# A minibinder against a Streptomyces LAGLIDADG protein

The target was a Streptomyces protein containing a LAGLIDADG homing endonuclease domain, and the sequence used may represent only one domain of it.

Target sequence: MYPHYELPSERVIAYTAAMIDGEGSICIQGSHYQVNITQGVVNDGEDLCRWFAEVWGFGYVGCHQGARKNMHWRWAVAQTHQLDHLLTACLPDMRVKKQKAIDALEWIHGRIAEGRRCHWMRRGPVVARPLGSA

The site spanned strand residues such as Q29, H32, Y60 and R74, a loop around G57, the stretch from A78 to Q82, and an arginine-rich segment from R111 to R123 that included W120. The binder was a helical miniprotein of 65 residues.

Starting sequence: QDLYNMFFNMLMKGPTLEELEAFAEYVMAQYEAFKAGKKSELSERDFEDLLELIEEHIEDAEAAQ

This is the structural model for those sequences.
């Protein structure tokens, strides 16, 4: 059984879909999909990104250096079940990136069906670090 | 230090299984310190989500061997 997330209002869902289409990305990071919404520091990007995390109840909020060395705030969703919830809810309102969201959801549903166990939760590391962890 | 940004930067470089496992250990140590009272910019949920995400990448790297 995977976690249950509450849906925000229809208005929030539609706004999020539009922001993903316009200011966001559905991309592959390593072996996984990730959804990002970014906004520049000068445009109250922190407030916007924290609002997304608040209304959805998940997602990482942080500041990073963009391609032009300008700082940007980012709301990033990368957890498989969180991506499922987010993209499933937003899909009907998406336009520009709708096919990319469909492709991501197919991959996401495959991962959920596989069911995974994290070996890092075992007592002690899988890979020992030198110097007693350095 | 921003553990999420560190992980995302690692992913851009194409990490090995060993590097992923080492980073998981590092994050787990930070989470244990957090649970023992050390202050962090990450919430408990942030730590748990990050560790699950790293686990998913580790599992993918293991399956690819």
């Amino acid at each position: 059984m995977y976690p249950h997330y509450e849906l925000p209002s229809e208005r929030v869902i539609a706004y999020t879909a539009a922001m993903i289409d316009g200011e966001g990305s559905i991309c592959i990071q390593g072996s996984h999909y990730q959804v990002n919404i970014t906004q520049g520091v000068v445009n109250d990007g922190e407030d916007l990104c924290r609002w997304f995390a608040e209304v959805w109840g998940f997602g990482y909020v942080g500041c990073h250096q963009g391609a032009r060395k300008n700082m940007h705030w980012r709301w990033a969703v990368a957890q498989t079940h969180q991506l499922d919830h987010l993209l499933t809810a937003c899909l009907p309102d998406m336009r520009v990136k709708k096919q990319k969201a469909i492709d991501a959801l197919e991959w996401i549903h495959g991962r959920i069906a596989e069911g995974r166990r994290c070996h890092w939760m075992r007592r002690g590391p899988v890979v020992a670090r030198p110097l007693g962890s350095a | 230090q921003d553990l999420y940004n560190m992980f995302f930067n690692m992913l851009m470089k194409g990490p090995t299984l060993e590097e992923l496992e080492a980073f998981a250990e590092y994050v787990m140590a930070q989470y244990e310190a957090f649970k023992a009272g050390k202050k962090s910019e990450l919430s408990e949920r942030d730590f748990e989500d990050l560790l699950e995400l790293i686990e998913e990448h580790i599992e993918d790297a293991e399956a690819a061997q």

All structures and binding outcomes here came from computation, and none was measured. Each design was made from and compared with the best one so far, called the template. Mutations always refer to the binder.

## Helices 1 and 3

The first design combined Y4T and F8M in helix 1. The starting binder could not be placed reliably on the target, so neither aromatic residue had assignable contacts. The pair likely made a poorer binder than the template. Its placement was also uncertain, leaving no contacts to explain the loss.

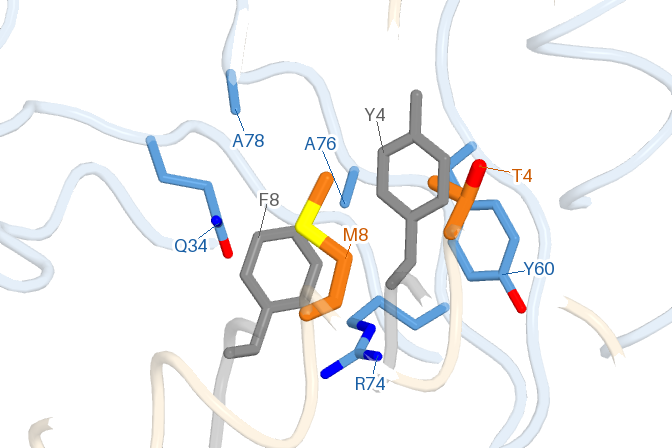
Y4T and F8M are shown near target Q34, Y60 and R74, with old side chains gray, new ones orange and target residues blue. Each close-up shows one of several predicted models, with close polar atoms joined by dashes; the text follows the consensus of the predictions, so the two can differ.

N5Q in helix 1 came with H57F in helix 3, again at positions with no known partners. Predicted binding showed a loss relative to the template. The mutations lengthened an amide and replaced a polar ring with a nonpolar one, but without a dependable structure neither could be blamed.

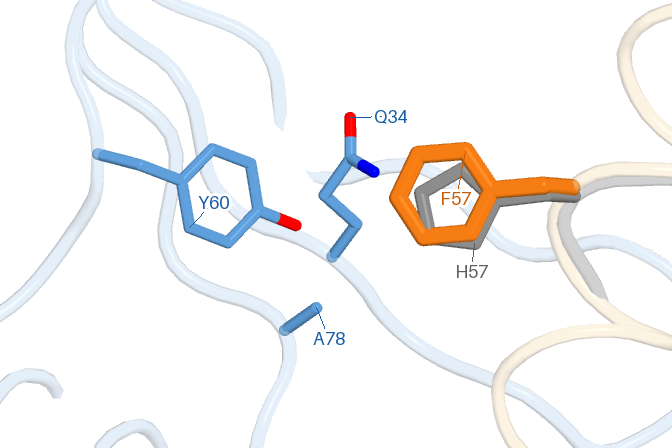
H57F is shown near target Q34, Y60 and A78, with the old binder laid onto the new pose.

H57Y then changed the same histidine alone. Logged against the template, it came out worse in predicted binding. No trustworthy pose emerged, although the result suggested that histidine suited this position better than a larger ring.

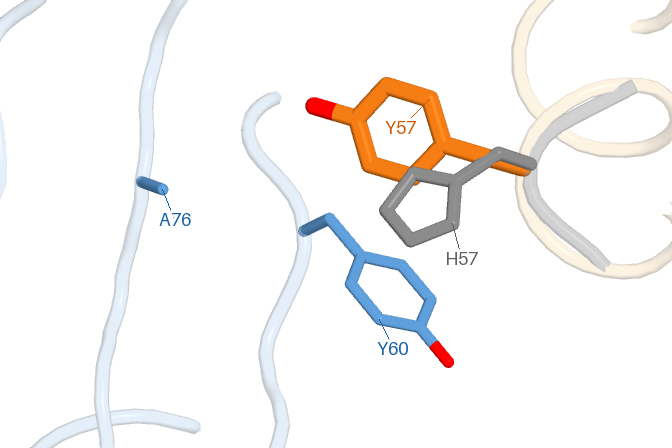
H57Y is shown near target Y60 and A76, with the old binder superimposed on the new pose.

R45Q and L51Y altered two helix 3 residues whose contacts were likewise undefined. With both in place, the binder was predicted to bind about as before. Its position on the target remained unresolved, and the starting sequence stayed the template.

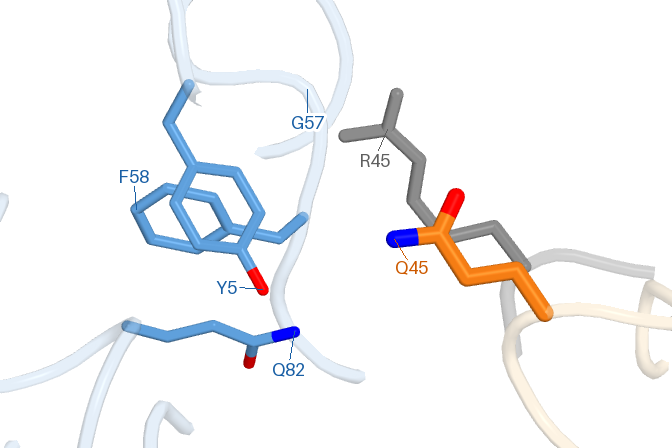
R45Q is shown with target Y5, G57, F58 and Q82.

L11N in helix 1 and E52M in helix 3 replaced a leucine and a glutamate, neither with assignable partners. Together they likely made a better binder than the template, and both were carried forward. The complex now had a credible pose, in which N11 hydrogen-bonded to the backbone of target Q29 and M52 rested against target Y2 and P3. An amide can satisfy exposed backbone, and methionine suits ring surfaces better than a carboxylate does, so either mutation could have helped.

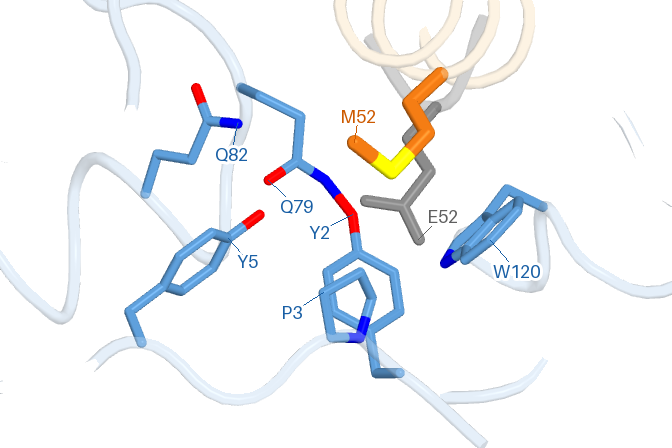
E52M is shown among target Y2, P3, Y5, Q79, Q82 and W120.

The next design paired R45E with L51Q. In the template, R45 lay against target G57 and hydrogen-bonded to its backbone, while L51 had no consistent partner. The computed result was a large loss of binding. The binder could no longer be placed reliably. Glutamate cannot donate a hydrogen bond as arginine does, and a polar residue at 51 may have disturbed the helical bundle, but the two effects were not separated.

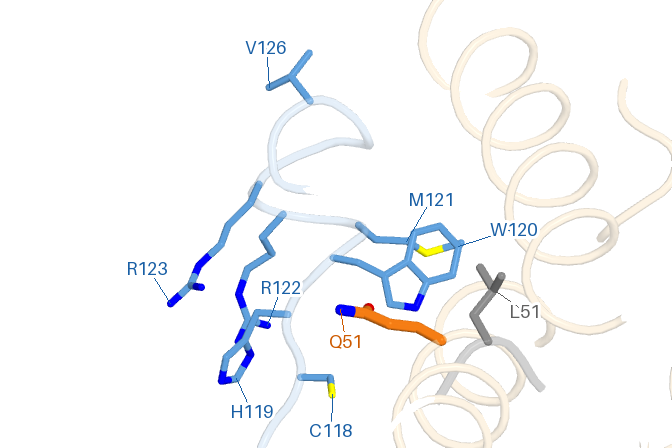
L51Q is shown beside target residues C118 to R123 and V126.

N5L and E59S were tried together. N5 had hydrogen-bonded to target R74, and E59 had contacted target R117 and bonded to the backbone of C118. Against the template, predicted binding came out better, and both mutations were kept. L5 found no regular partner and S59 only grazed target R116 and R117, but binder M12 now met target Q29 and binder E55 met target H119. The benefit may therefore have come from how neighboring residues settled.

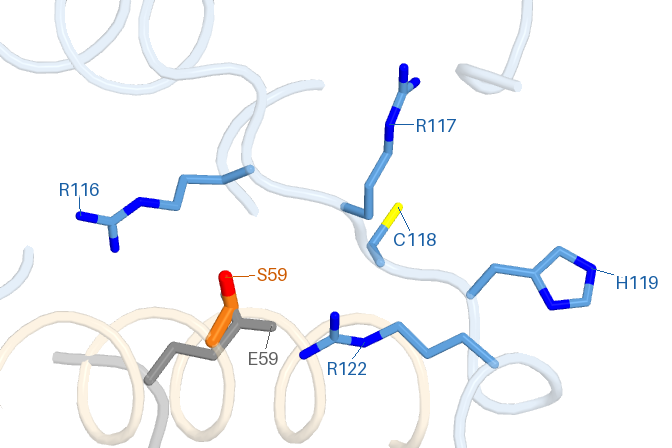
E59S is shown with target R116, R117, C118, H119 and R122.

## Around target W120

A24G removed a helix 2 methyl group that had rested on target W120. Once it was made, the binder was predicted to bind more tightly, and this design became the template. G24 only skimmed W120. Binder E55 gained contact with target M121, including a backbone hydrogen bond, and binder E56 traded contact with target Q79 for R111. Glycine usually costs helix stability, but here the extra room may have let the target loop fit better against helix 3.

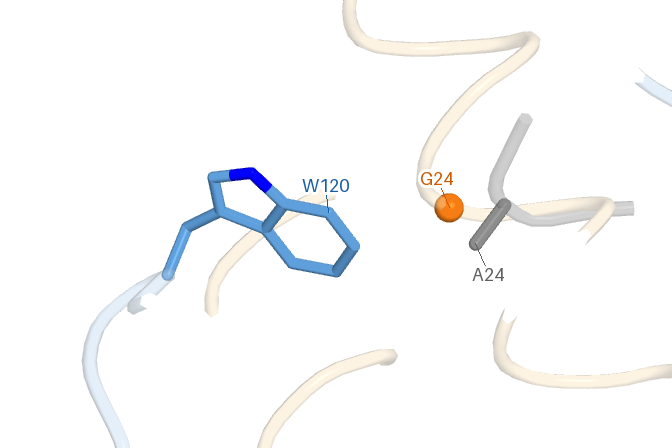
A24G is shown next to target W120.

L5H and A22L changed a leucine that brushed target H64 and an alanine with no lasting target contact. The pair likely made a far poorer binder than the template. No reliable pose remained, and the sparse original contacts did not explain so large a loss.

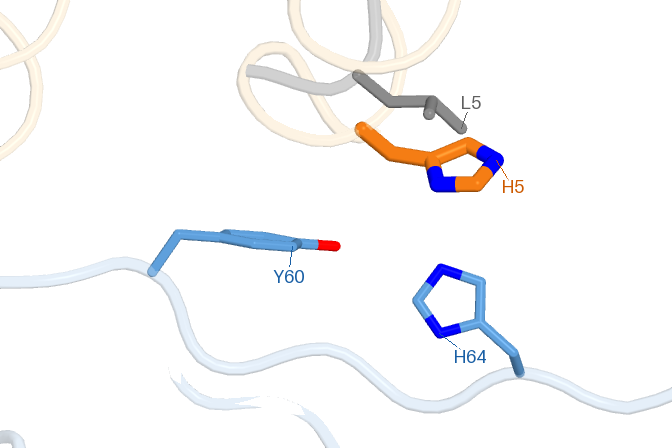
L5H is shown with target Y60 and H64.

I58V shortened a helix 3 side chain that sat against target W120. When binding was modelled, the result was a large loss relative to the template. The binder's placement became uncertain. Valine is only one carbon smaller and is also branched and nonpolar, so the fit around the tryptophan probably depended on the full reach of isoleucine.

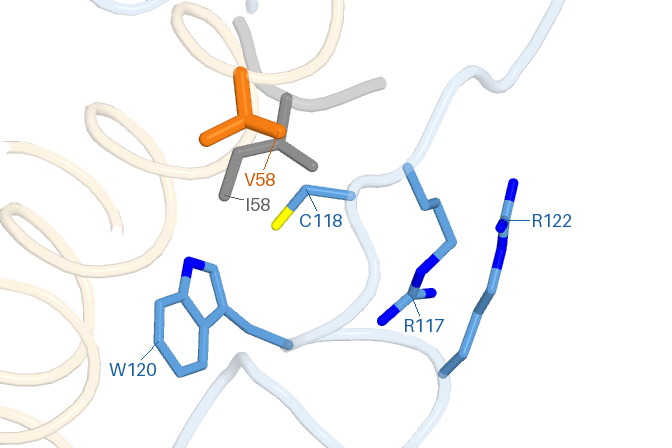
I58V is shown with target R117, C118, W120 and R122.

M28K replaced another neighbor of target W120, this one in helix 2. The comparison with the template read far worse for predicted binding. K28 still lay against the tryptophan, but the pose shifted. Binder M12, M52 and E55 lost their packing with target Q29, C118 and R117, respectively, while binder F8 and E56 picked up target A76 and Q79. A charged tip was probably a poor substitute for methionine in this nonpolar cluster.

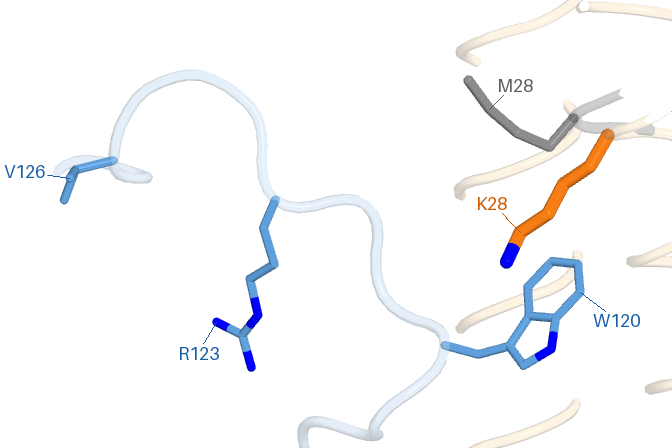
M28K is shown with target W120, R123 and V126.

E25D was combined with H57Y, at positions that had leaned on target W120 and H32, respectively. With these mutations, the binder was expected to bind far more loosely. The shorter D25 made only glancing contact with target W120 and R123, Y57 stayed against H32, and binder E56 lost its packing with target R111. Tyrosine at 57 had already fared badly alone, but aspartate's shorter reach and weaker helix preference could also have contributed.

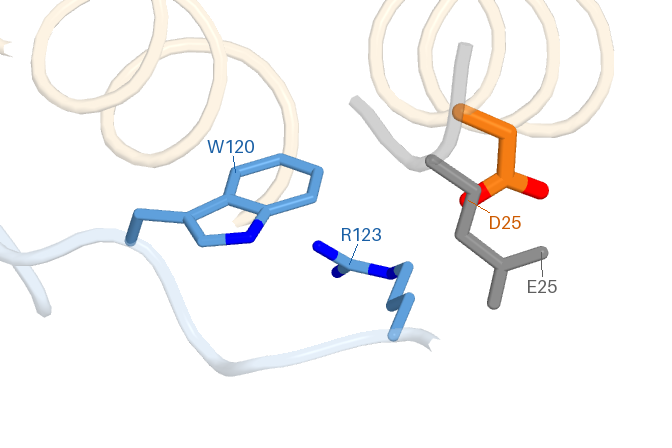
E25D is shown with target W120 and R123.

## Helix 3 and the target's basic loop

D2E and E55R were introduced together. D2 had touched and hydrogen-bonded to target Y60. E55 had nestled among target R117, H119, W120 and M121, with a salt bridge to R117 and a hydrogen bond to the M121 backbone. This design was likely a far poorer binder than the template. Neither new residue held a contact, and the pose moved: binder F8 reached target A76 and A78, while binder M12, R45 and L51 lost packing with target Q29, G57 and W120. Repulsion between R55 and the basic loop was a plausible cause, although D2E was not ruled out.

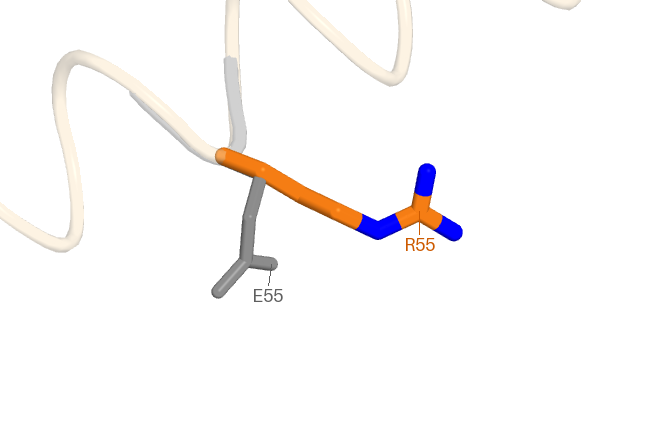
E55R is shown with the old binder laid onto the new pose and no target residue close enough to draw.

R45K came with S59E, which restored the original glutamate. R45 had contacted target G57 and, in this template, bonded to the backbone of A53. S59 had lain against target R116 and R117 and bonded to the R117 backbone. Predicted binding showed a large loss, and no dependable pose was found. Lysine preserved the charge but not arginine's broad hydrogen-bonding group, and glutamate added bulk beside the loop, so either could have hurt.

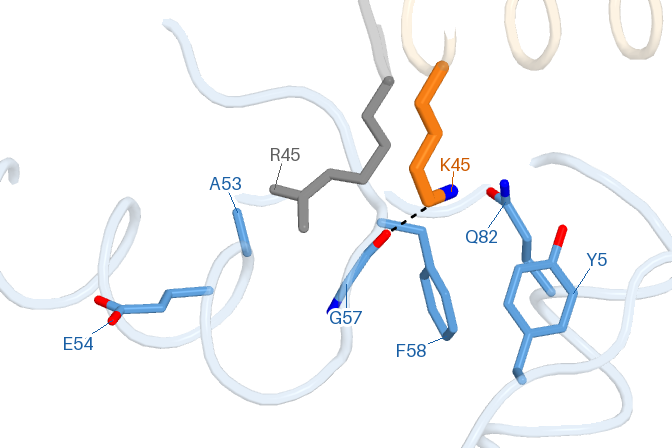
R45K is shown with target Y5, A53, G57, F58 and Q82.

S59E was next paired with A22S, changing the same loop-facing serine and an alanine without a regular target partner. Set against the template, predicted binding came out far worse. S22 stayed unengaged, while E59 kept target R116 but lost R117. The pose shifted, and binder M12, L53 and E55 lost packing with target Q29, Q79 and R117. Neither reversion was isolated, but together with the earlier E59S design they suggested that small size mattered more at 59 than a complementary charge.

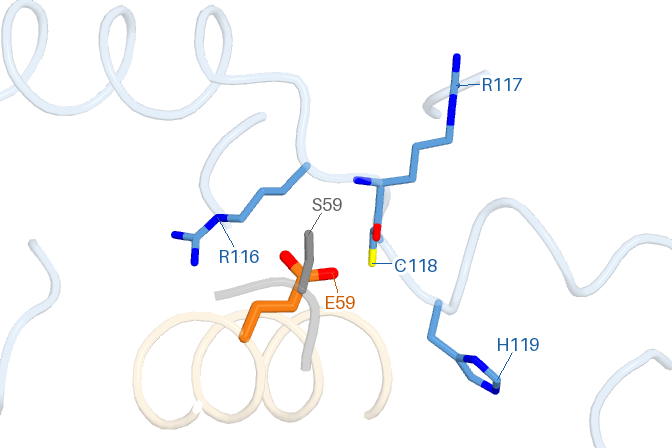
S59E is shown with target R116, R117, C118 and H119.

## The flanks of the interface

Y31K and H57N changed a helix 2 tyrosine with no persistent target contact and the histidine lying against target H32. With both in place, the binder was predicted to bind more loosely. N57 touched H32 and hydrogen-bonded to it, but in a different overall pose, and K31 found no partner. The local contacts did not explain the loss.

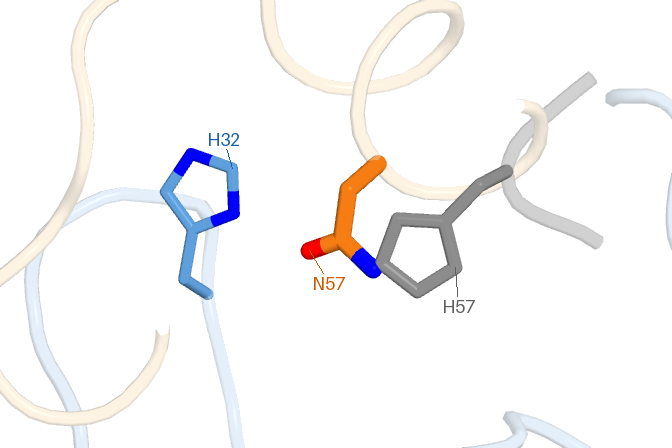
H57N is shown beside target H32.

E18Q and E21Q neutralized two helix 2 glutamates, of which only E21 had even brushed the target, at W120. The pair likely made a better binder than the template and was carried forward. Neither glutamine held a target contact, but binder F8 gained target R74 and binder E55 gained target C118. The benefit seemed indirect, perhaps reflecting less charge repulsion within a very acidic helix.

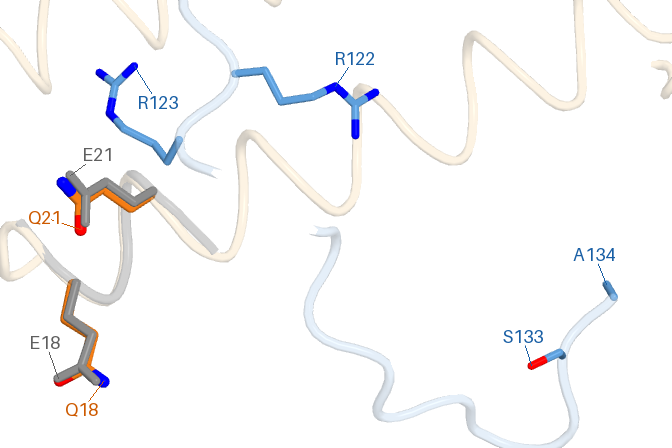
E18Q and E21Q are shown with target R122, R123, S133 and A134.

R45Q was then tried alone, replacing the arginine that rested on target G57 and bonded to its backbone. The computed result was a large loss of binding relative to the template. Q45 made no lasting contact, and binder M52 and L53 came away from target P3 and Q79. Arginine's length and hydrogen-bond donors probably anchored this end of helix 3. The same mutation had appeared harmless alongside L51Y, possibly because the starting binder had no settled interface to lose.

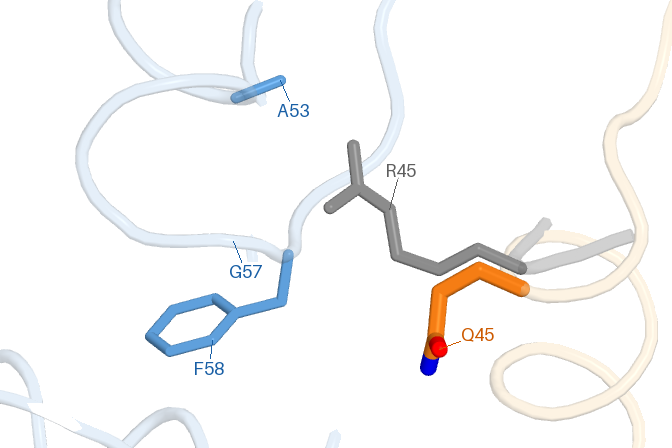
R45Q is shown with target A53, G57 and F58.

## The whole interface

The best design overall carried N5L, L11N, E18Q, E21Q, A24G, E52M and E59S. It was predicted to bind far better than the start, and its interface was modelled with confidence.

Final sequence: QDLYLMFFNMNMKGPTLQELQAFGEYVMAQYEAFKAGKKSELSERDFEDLLMLIEEHISDAEAAQ

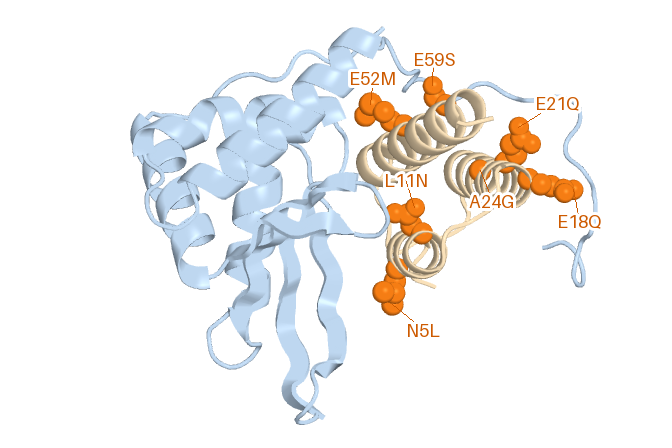
The final complex is shown with the target pale blue, the binder pale orange and the side chains that differ from the start as orange spheres.

The predictions favored a closely fitted nonpolar cradle for target W120, built from binder M28, L51 and I58, with glycine leaving room at 24. Nearby, acidic helix 3 residues met the target's arginines: E55 formed salt bridges with R117 and R123, E56 with R111, D60 with R111 and R116, and E62 with R117. Of these acids, only E55 was ever mutated. Negative charge was not favored everywhere, since the better designs had serine at 59, where it bonded to target backbone, and glutamine at 18 and 21.

Elsewhere on helix 3, the favored design had arginine at 45 for the backbone of target G57, methionine at 52 against target P3, Q79 and C118, and histidine at 57 beside target H32. Helix 1 covered the target's strands, with aromatic Y4 and F8 on target Y60, L5 on H64, and N11 and M12 at Q29, although none of these helix 1 residues was tested alone.

Single mutations argued most clearly against lysine at 28, glutamine at 45, tyrosine at 57 and valine at 58. On the weaker evidence of paired mutations, the predictions also favored avoiding a positive charge at 55, glutamate at 59, and the other replacements tried at 45 and 57.